Side-chain changes in a minibinder against 5-carboxymethyl-2-hydroxymuconate isomerase

Target, the isomerase from Pseudorhodoplanes: MPHIIVEYSANLDHRIDAGKLVADLHQAVIDSGIAEVAAIRTRAERRDAFKVADGAPDNAFVHVVMRLRTGRTKEVLQRMADTLLAATDRNLQAAYAIHPVAITVEMEEISNLTVRKNTIREKERTA

Starting design, a 75-residue minibinder: NRARRRRLRREARRLRRQINKIQRHYDPQVRAVFNNSGLSDAQKQAQIEAIAAKDAKQTKDLKKQERAVRRQLAQ

The two are predicted to dock like this:
Amino acid sequence: MPHIIVEYSANLDHRIDAGKLVADLHQAVIDSGIAEVAAIRTRAERRDAFKVADGAPDNAFVHVVMRLRTGRTKEVLQRMADTLLAATDRNLQAAYAIHPVAITVEMEEISNLTVRKNTIREKERTA
Amino acid sequence: NRARRRRLRREARRLRRQINKIQRHYDPQVRAVFNNSGLSDAQKQAQIEAIAAKDAKQTKDLKKQERAVRRQLAQ
């Protein structure tokens, strides 16, 4: 049941479209087929308090974590991580002109011991 | 000495204020592009890159000076 969580430094507020980044990451996970659409949850969080590398004020970060249950191969996880990185990179092209940016994508496997209730319905195909 | 370090910290703050003033001039322009539903993704990226290039050009020398001051403070 994947959760995709983005954290980004507040100095990126005016150089990324956080809503588009969330949408692009969400769509990338849908397109991968790694999970059912109704199970995917994607969000971004702005971080006001941060320091990156040597602390130069223009240094920025974006950290993407995808949490999912165990059971996938390393190859599947690596491809997903690479895909998420590519989507993130495309969203940061305009920021690179004025920010050194540290980007990390992390795949985090969680235990299969979860309890769930989901009232979201996937759309049925209509003819 | 402590007087030299205080002078360097004041200069670093002055330079950052100047850089911030330039960036604040461009920030609403970038926001307006993000919010323009009449533009394609490619059009948005091109316009934002043009704005960012102007910002980078205007701040380049100030950022060079700021880095030099920060290096002296780290010694």

The site includes a target loop carrying His14, Arg15, Ile16 and Asp17, with Lys20 on the helix that follows. A second loop runs from Asp54 to Asp58, and a helical stretch presents Arg90, Gln93, Ala94, Ala97 and Ile98. The binder meets this surface with two helices.

All structures and binding outcomes here are computational estimates, and none has been measured. Each round is compared with the baseline, the best design up to that point.

1. Asp41→Tyr replaces a residue on the binder's second helix that rests against target Lys20 and forms a salt bridge with it. Computed binding is weaker, and the starting design remains the baseline. The variant cannot be placed reliably on the target, so its contacts are unknown. A likely cost is that the bulky, neutral ring cannot pair with the lysine's charge.

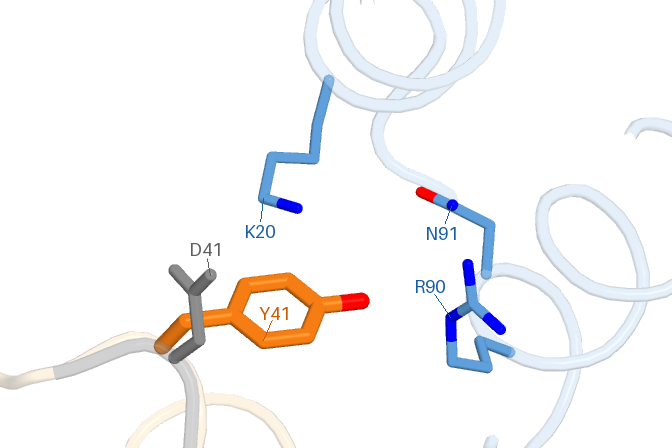
Asp41→Tyr beside target Lys20, Arg90 and Asn91, with the old side chain in gray, the new one in orange and target residues in blue. Dashes in these pictures mark polar contacts in a single prediction; the text counts only contacts that most of the models share.

2. Ile48→Leu alters a second-helix residue that sits against target Ala94. The predicted effect on binding is an increase, and Leu48 enters the baseline. The leucine only grazes Ala94, and binder Asp41 stops packing against target Lys20, though their salt bridge remains. These contacts do not explain the gain; leucine's greater preference for helices may contribute.

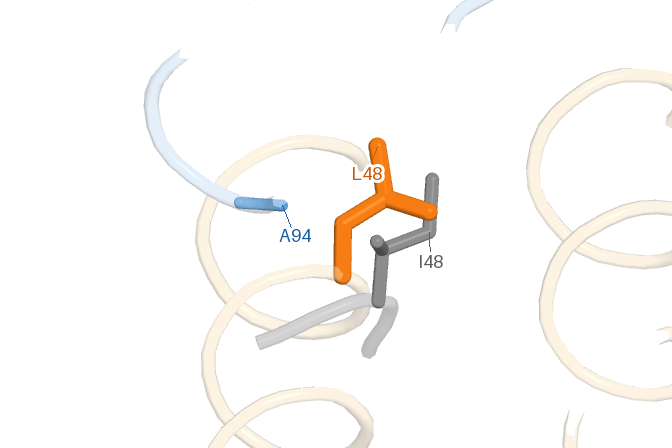
Ile48→Leu beside target Ala94.

3. Glu66→Met removes a second-helix acid lying close to another negative charge, target Asp58. In short, the prediction is much worse, and Glu66 stays. No dependable bound arrangement emerges. Relieving a repulsion would ordinarily help, so the contacts leave this result unexplained.

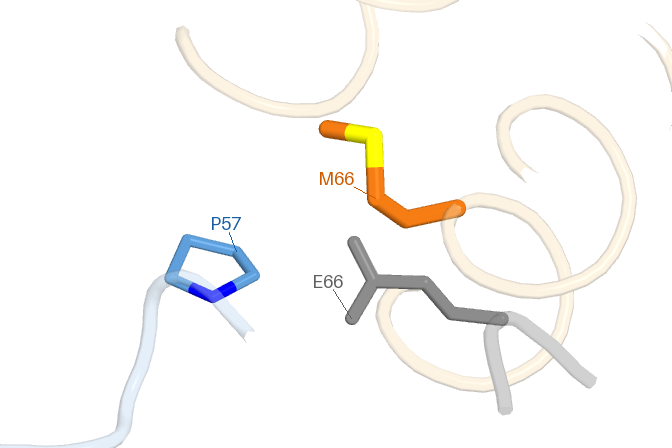
Glu66→Met near target Pro57.

4. Phe34→His changes a first-helix ring that lies across target Arg15, Ile16 and Asp17. The computation gives far weaker binding, and the baseline keeps Phe34. The variant's position on the target is uncertain. Histidine is smaller and more polar, and probably covers this stretch of loop less well than a hydrophobic phenyl ring.

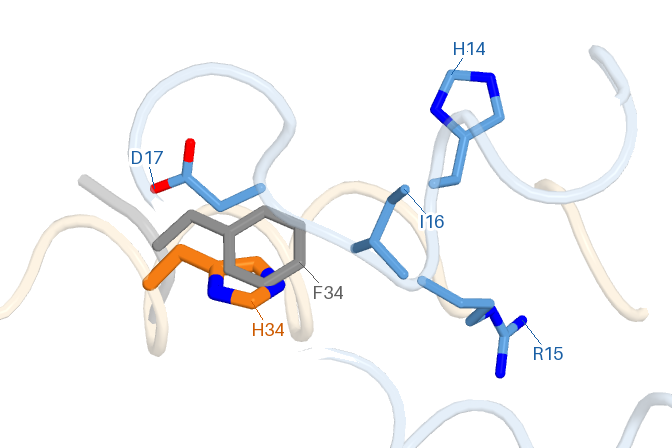
Phe34→His with target His14, Arg15, Ile16 and Asp17.

5. Arg16→Gln replaces a first-helix residue that leans on target Pro57 and makes a salt bridge to Asp58. Modelled binding shows a large decrease, so the change is dropped. There is no trustworthy complex to inspect, but glutamine is shorter and uncharged, which suggests that the missing salt bridge matters.

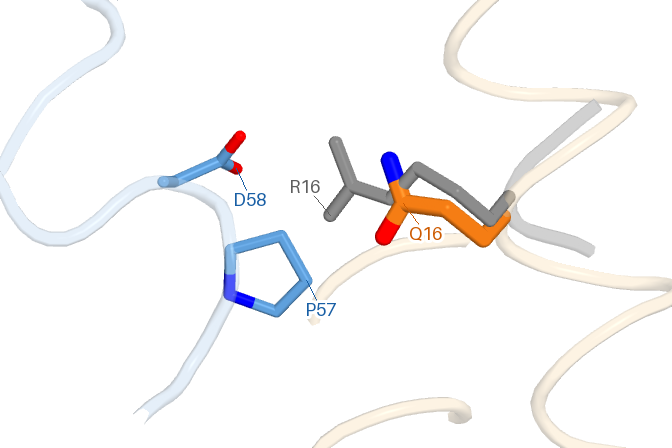
Arg16→Gln beside target Pro57 and Asp58.

6. Glu49→Leu changes a second-helix residue that only brushes target Gln93 and Ala94. In a word, the predicted result is better, and Leu49 joins Leu48 in the baseline. The new side chain settles against both target residues. Its nonpolar, forked tip plausibly fits this patch of helix more closely than a carboxylate, which prefers to stay in water.

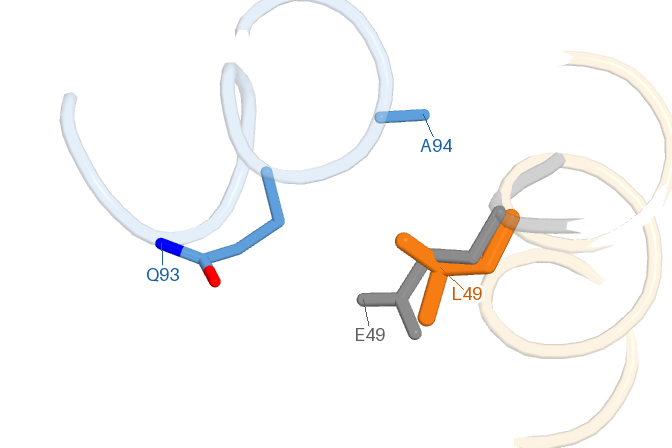
Glu49→Leu beside target Gln93 and Ala94.

7. Leu49→Gln and Ala52→Ser come together on the second helix, where the leucine contacts target Gln93 and Ala94 and the alanine contacts Ala94. The pair is computed to bind more weakly, and neither change is kept. Gln49 hydrogen-bonds to Gln93, while Ser52 touches Ala94 and bonds to its backbone. Binder Leu48 gains packing against Ala94, and binder Arg31 loses a hydrogen bond to target His14. The new polar bonds may not repay the cost of shedding water, though neither change can be blamed alone.

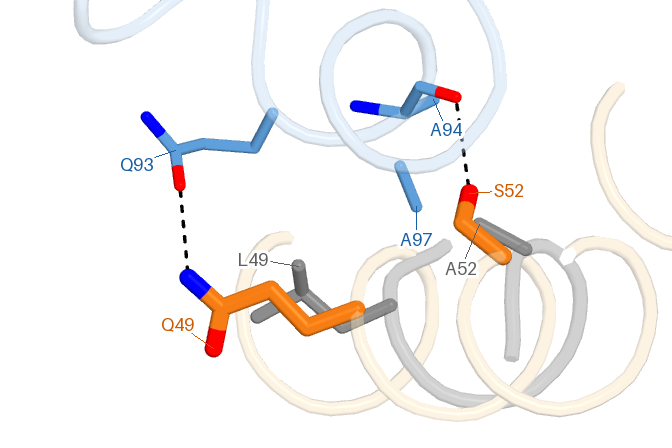
Leu49→Gln and Ala52→Ser with target Gln93, Ala94 and Ala97.

8. Arg16→Phe puts an aromatic ring in place of the arginine that contacts target Pro57 and pairs with Asp58. Predicted binding falls sharply, and Arg16 stays. The ring still lies against Pro57, but the salt bridge is gone. Binder Arg70 also loses its packing against Pro57, and binder Glu66 is no longer near Asp58. Covering the proline appears to be no substitute for pairing with the acid.

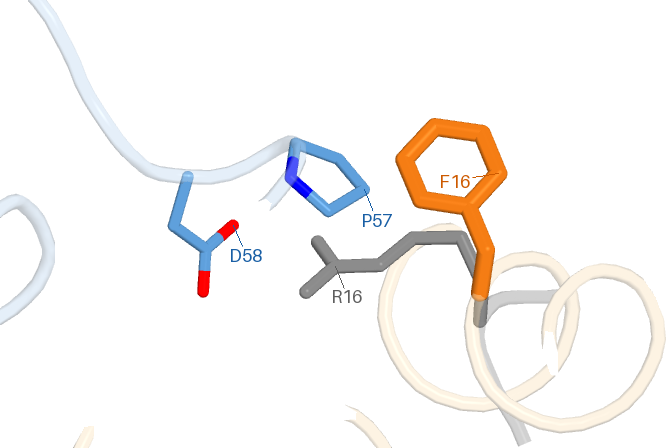
Arg16→Phe beside target Pro57 and Asp58.

9. Leu49→Ile swaps the leucine against target Gln93 and Ala94 for its isomer. The one-word verdict from the prediction is worse, so Leu49 remains. Isoleucine reaches the same residues, but target Arg15 loses a backbone hydrogen bond with binder Gln23 and its packing with binder Phe34. Branching closer to the backbone may shift how the binder sits, which would make shape matter here as well as hydrophobicity.

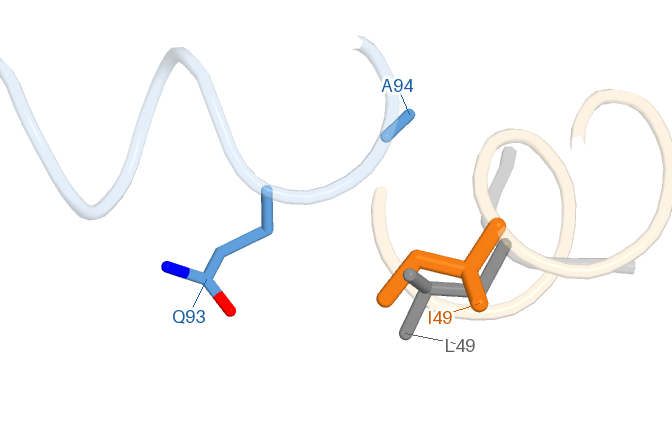
Leu49→Ile beside target Gln93 and Ala94.

10. Glu66→Asp and Arg70→Lys shorten two second-helix residues while preserving their charges. Glu66 lies near target Asp58; Arg70 hydrogen-bonds to the backbone of target Asp54 and Gly55 and rests on Ala56 and Pro57. Binding is computed to be far weaker, and both are discarded. Asp66 makes no lasting target contact, Lys70 merely skims Pro57, and the Gln23 and Phe34 contacts with target Arg15 disappear. Charge alone seems insufficient without reach, although the two effects cannot be separated.

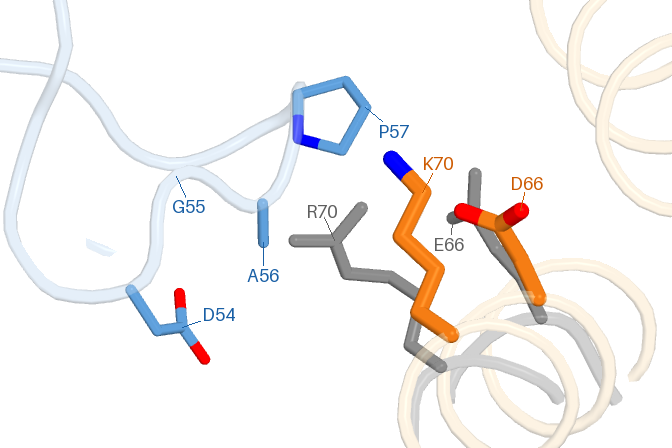
Glu66→Asp and Arg70→Lys with target Asp54, Gly55, Ala56 and Pro57.

11. Arg16→Leu places an aliphatic side chain where arginine meets target Pro57 and bridges to Asp58. The expected effect on binding is a large decrease, leaving the baseline as it is. Leucine retains only the Pro57 contact. Binder Gln23 loses its bond to target Arg15, and binder Glu66 no longer neighbours Asp58. Glutamine, phenylalanine and leucine all fare badly here, pointing to a need for a long, positively charged side chain.

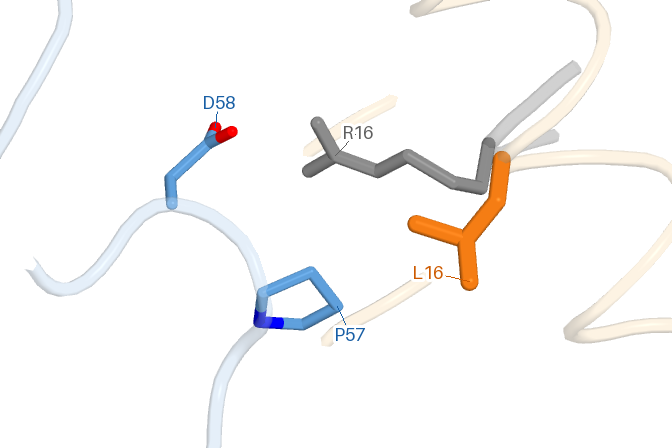
Arg16→Leu beside target Pro57 and Asp58.

12. Asp27→Gln and Gln45→Phe alter the first and second helices respectively. Asp27 sits against target His14 and forms a salt bridge with Arg15, while Gln45 lightly touches target Arg90 and Gln93. Put briefly, the modelled outcome is much worse, and neither is carried forward. Gln27 keeps the His14 contact without the salt bridge, and Phe45 scarcely reaches Arg90. Binder Gln23 and Phe34 also lose their contacts with Arg15. Removing that arginine's acidic partner is a plausible cause, but Phe45 may share the responsibility.

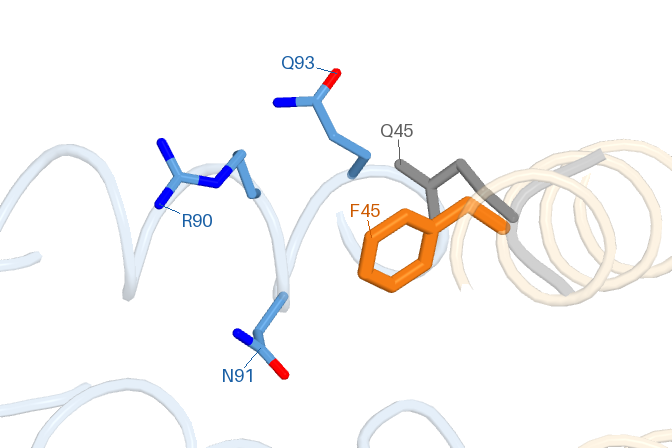
Gln45→Phe with target Arg90, Asn91 and Gln93.

13. Phe34→Arg exchanges the ring over target Arg15, Ile16 and Asp17 for a flexible cation. The calculation indicates weaker binding, and Phe34 is retained. Arg34 hydrogen-bonds to the Ile16 backbone and lies against Asp17. Elsewhere, binder Asp27 replaces Arg31 in hydrogen-bonding to target His14, binder Lys63 gains packing against target Asp58, and Gln23 loses its bond to Arg15. As with histidine, a polar side chain apparently cannot make up for the phenyl ring's broad coverage.

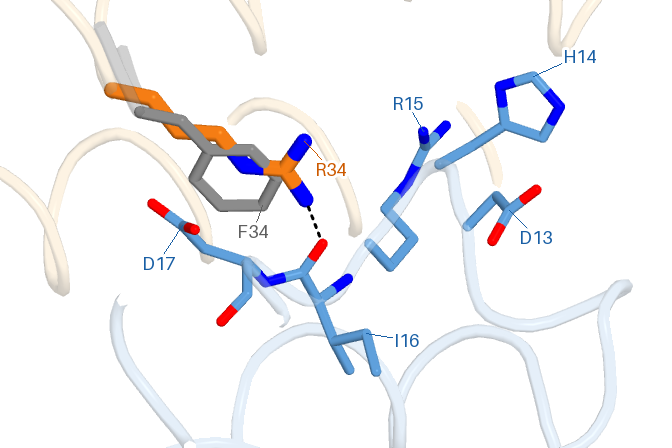
Phe34→Arg with target residues Asp13 through Asp17.

14. Arg70→Trp replaces the arginine that bonds to the backbone of target Asp54 and Gly55 and contacts Ala56 and Pro57. Predicted binding decreases, so Arg70 stays. Tryptophan spreads over that whole stretch without making the hydrogen bonds. Binder Glu66 gains contact with Pro57, while Gln23 loses its bond to target Arg15. This acidic loop may prefer arginine's charged, hydrogen-bonding head to a larger nonpolar surface.

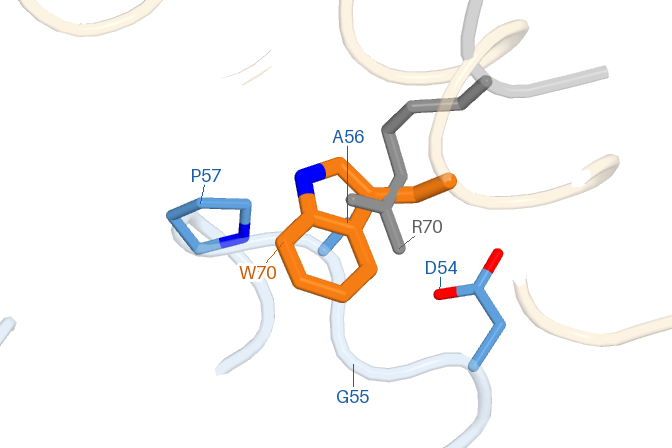
Arg70→Trp with target Asp54, Gly55, Ala56 and Pro57.

15. Gln23→Glu and Val30→Phe change two first-helix neighbours of target Arg15, which makes a backbone hydrogen bond with Gln23 and packs against Val30. Summed up in a word, the prediction is better, and both enter the baseline. Glu23 keeps the bond, despite lying near the like charge of target Asp58, and Phe30 spans target Arg15 and Ile98. Binder Lys63 gains packing against Asp58, while binder Arg31 loses its bond to target His14. The ring's reach from loop to helix could explain the gain, but neither change is tested alone.

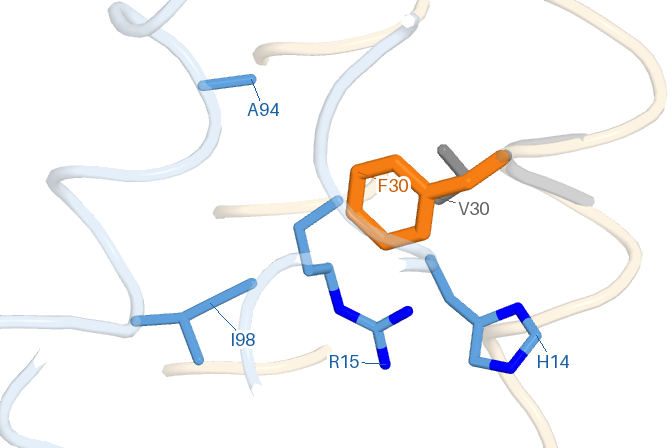
Val30→Phe with target His14, Arg15, Ala94 and Ile98.

16. Phe30→Leu and Lys63→Arg both involve neighbours of target Ile98. Phe30 covers it and target Arg15; Lys63, on the second helix, bonds to its backbone while packing and pairing with target Asp58. Computed binding is far weaker, and the baseline stands. Leu30 reaches only Arg15. Arg63 keeps the Asp58 contacts and touches Ile98, but loses the backbone bond and approaches the positive Arg15. Binder Glu23 leaves Asp58 and trades its backbone bond with Arg15 for a salt bridge, and binder Leu49 comes off target Ala94. Reduced coverage and charge repulsion could each contribute.

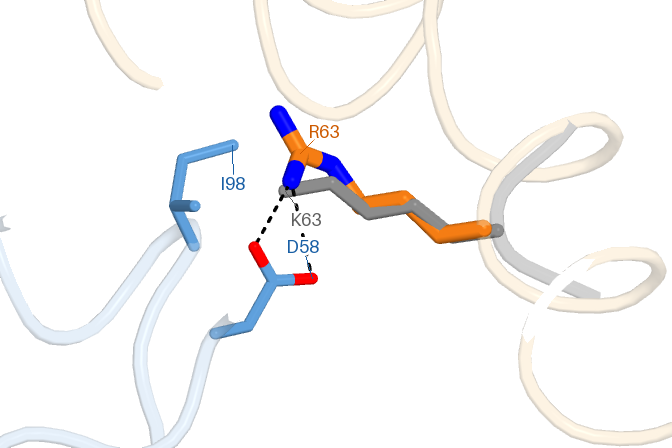
Lys63→Arg beside target Asp58 and Ile98.

The best design is that of round 15, carrying Gln23→Glu, Val30→Phe, Ile48→Leu and Glu49→Leu. It is predicted to bind far better than the starting design, and its interface is modelled with confidence.

Final sequence: NRARRRRLRREARRLRRQINKIERHYDPQFRAVFNNSGLSDAQKQAQLLAIAAKDAKQTKDLKKQERAVRRQLAQ

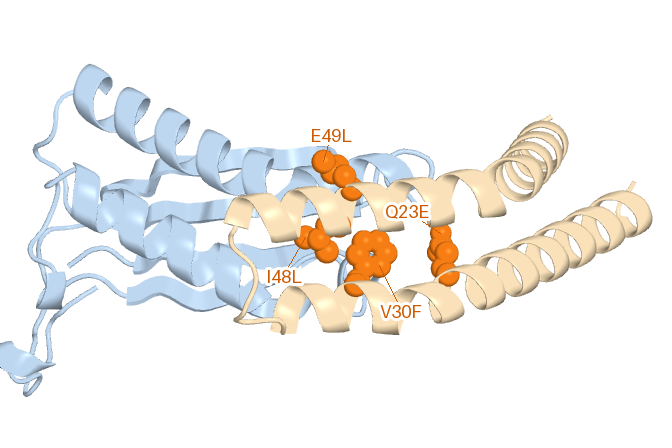
The whole final complex, with the target in pale blue, the binder in pale orange and the side chains that differ from the start as orange spheres.

At the target's Asp54 to Asp58 loop, the predictions favor long, positive side chains. The clearest case is binder Arg16, which pairs with Asp58 and tolerates none of the neutral replacements tried. Binder Lys63 pairs with the same acid. Binder Arg70 is preferred to tryptophan and rests on target Ala56 and Pro57, although its backbone bonds are absent from the final model. Binder Glu66 is worth keeping despite its apparent charge conflict.

Around target Arg15, they favor acids alongside phenyl rings. Binder Asp27 and Asp55 form salt bridges with it, Phe34 covers its loop, and Phe30, supported only in combination with Glu23, links it to target Ile98. Nearby, binder Asp41 supplies a negative partner for target Lys20.

Along the target helix bearing Gln93 and Ala94, they favor leucine over isoleucine at binder positions 48 and 49, with Leu49 making the closer contact. Across the site, the predictions argue against giving up salt bridges for hydrophobic bulk, trading fitted nonpolar contacts for hydrogen bonds, and assuming that chemically similar side chains are interchangeable.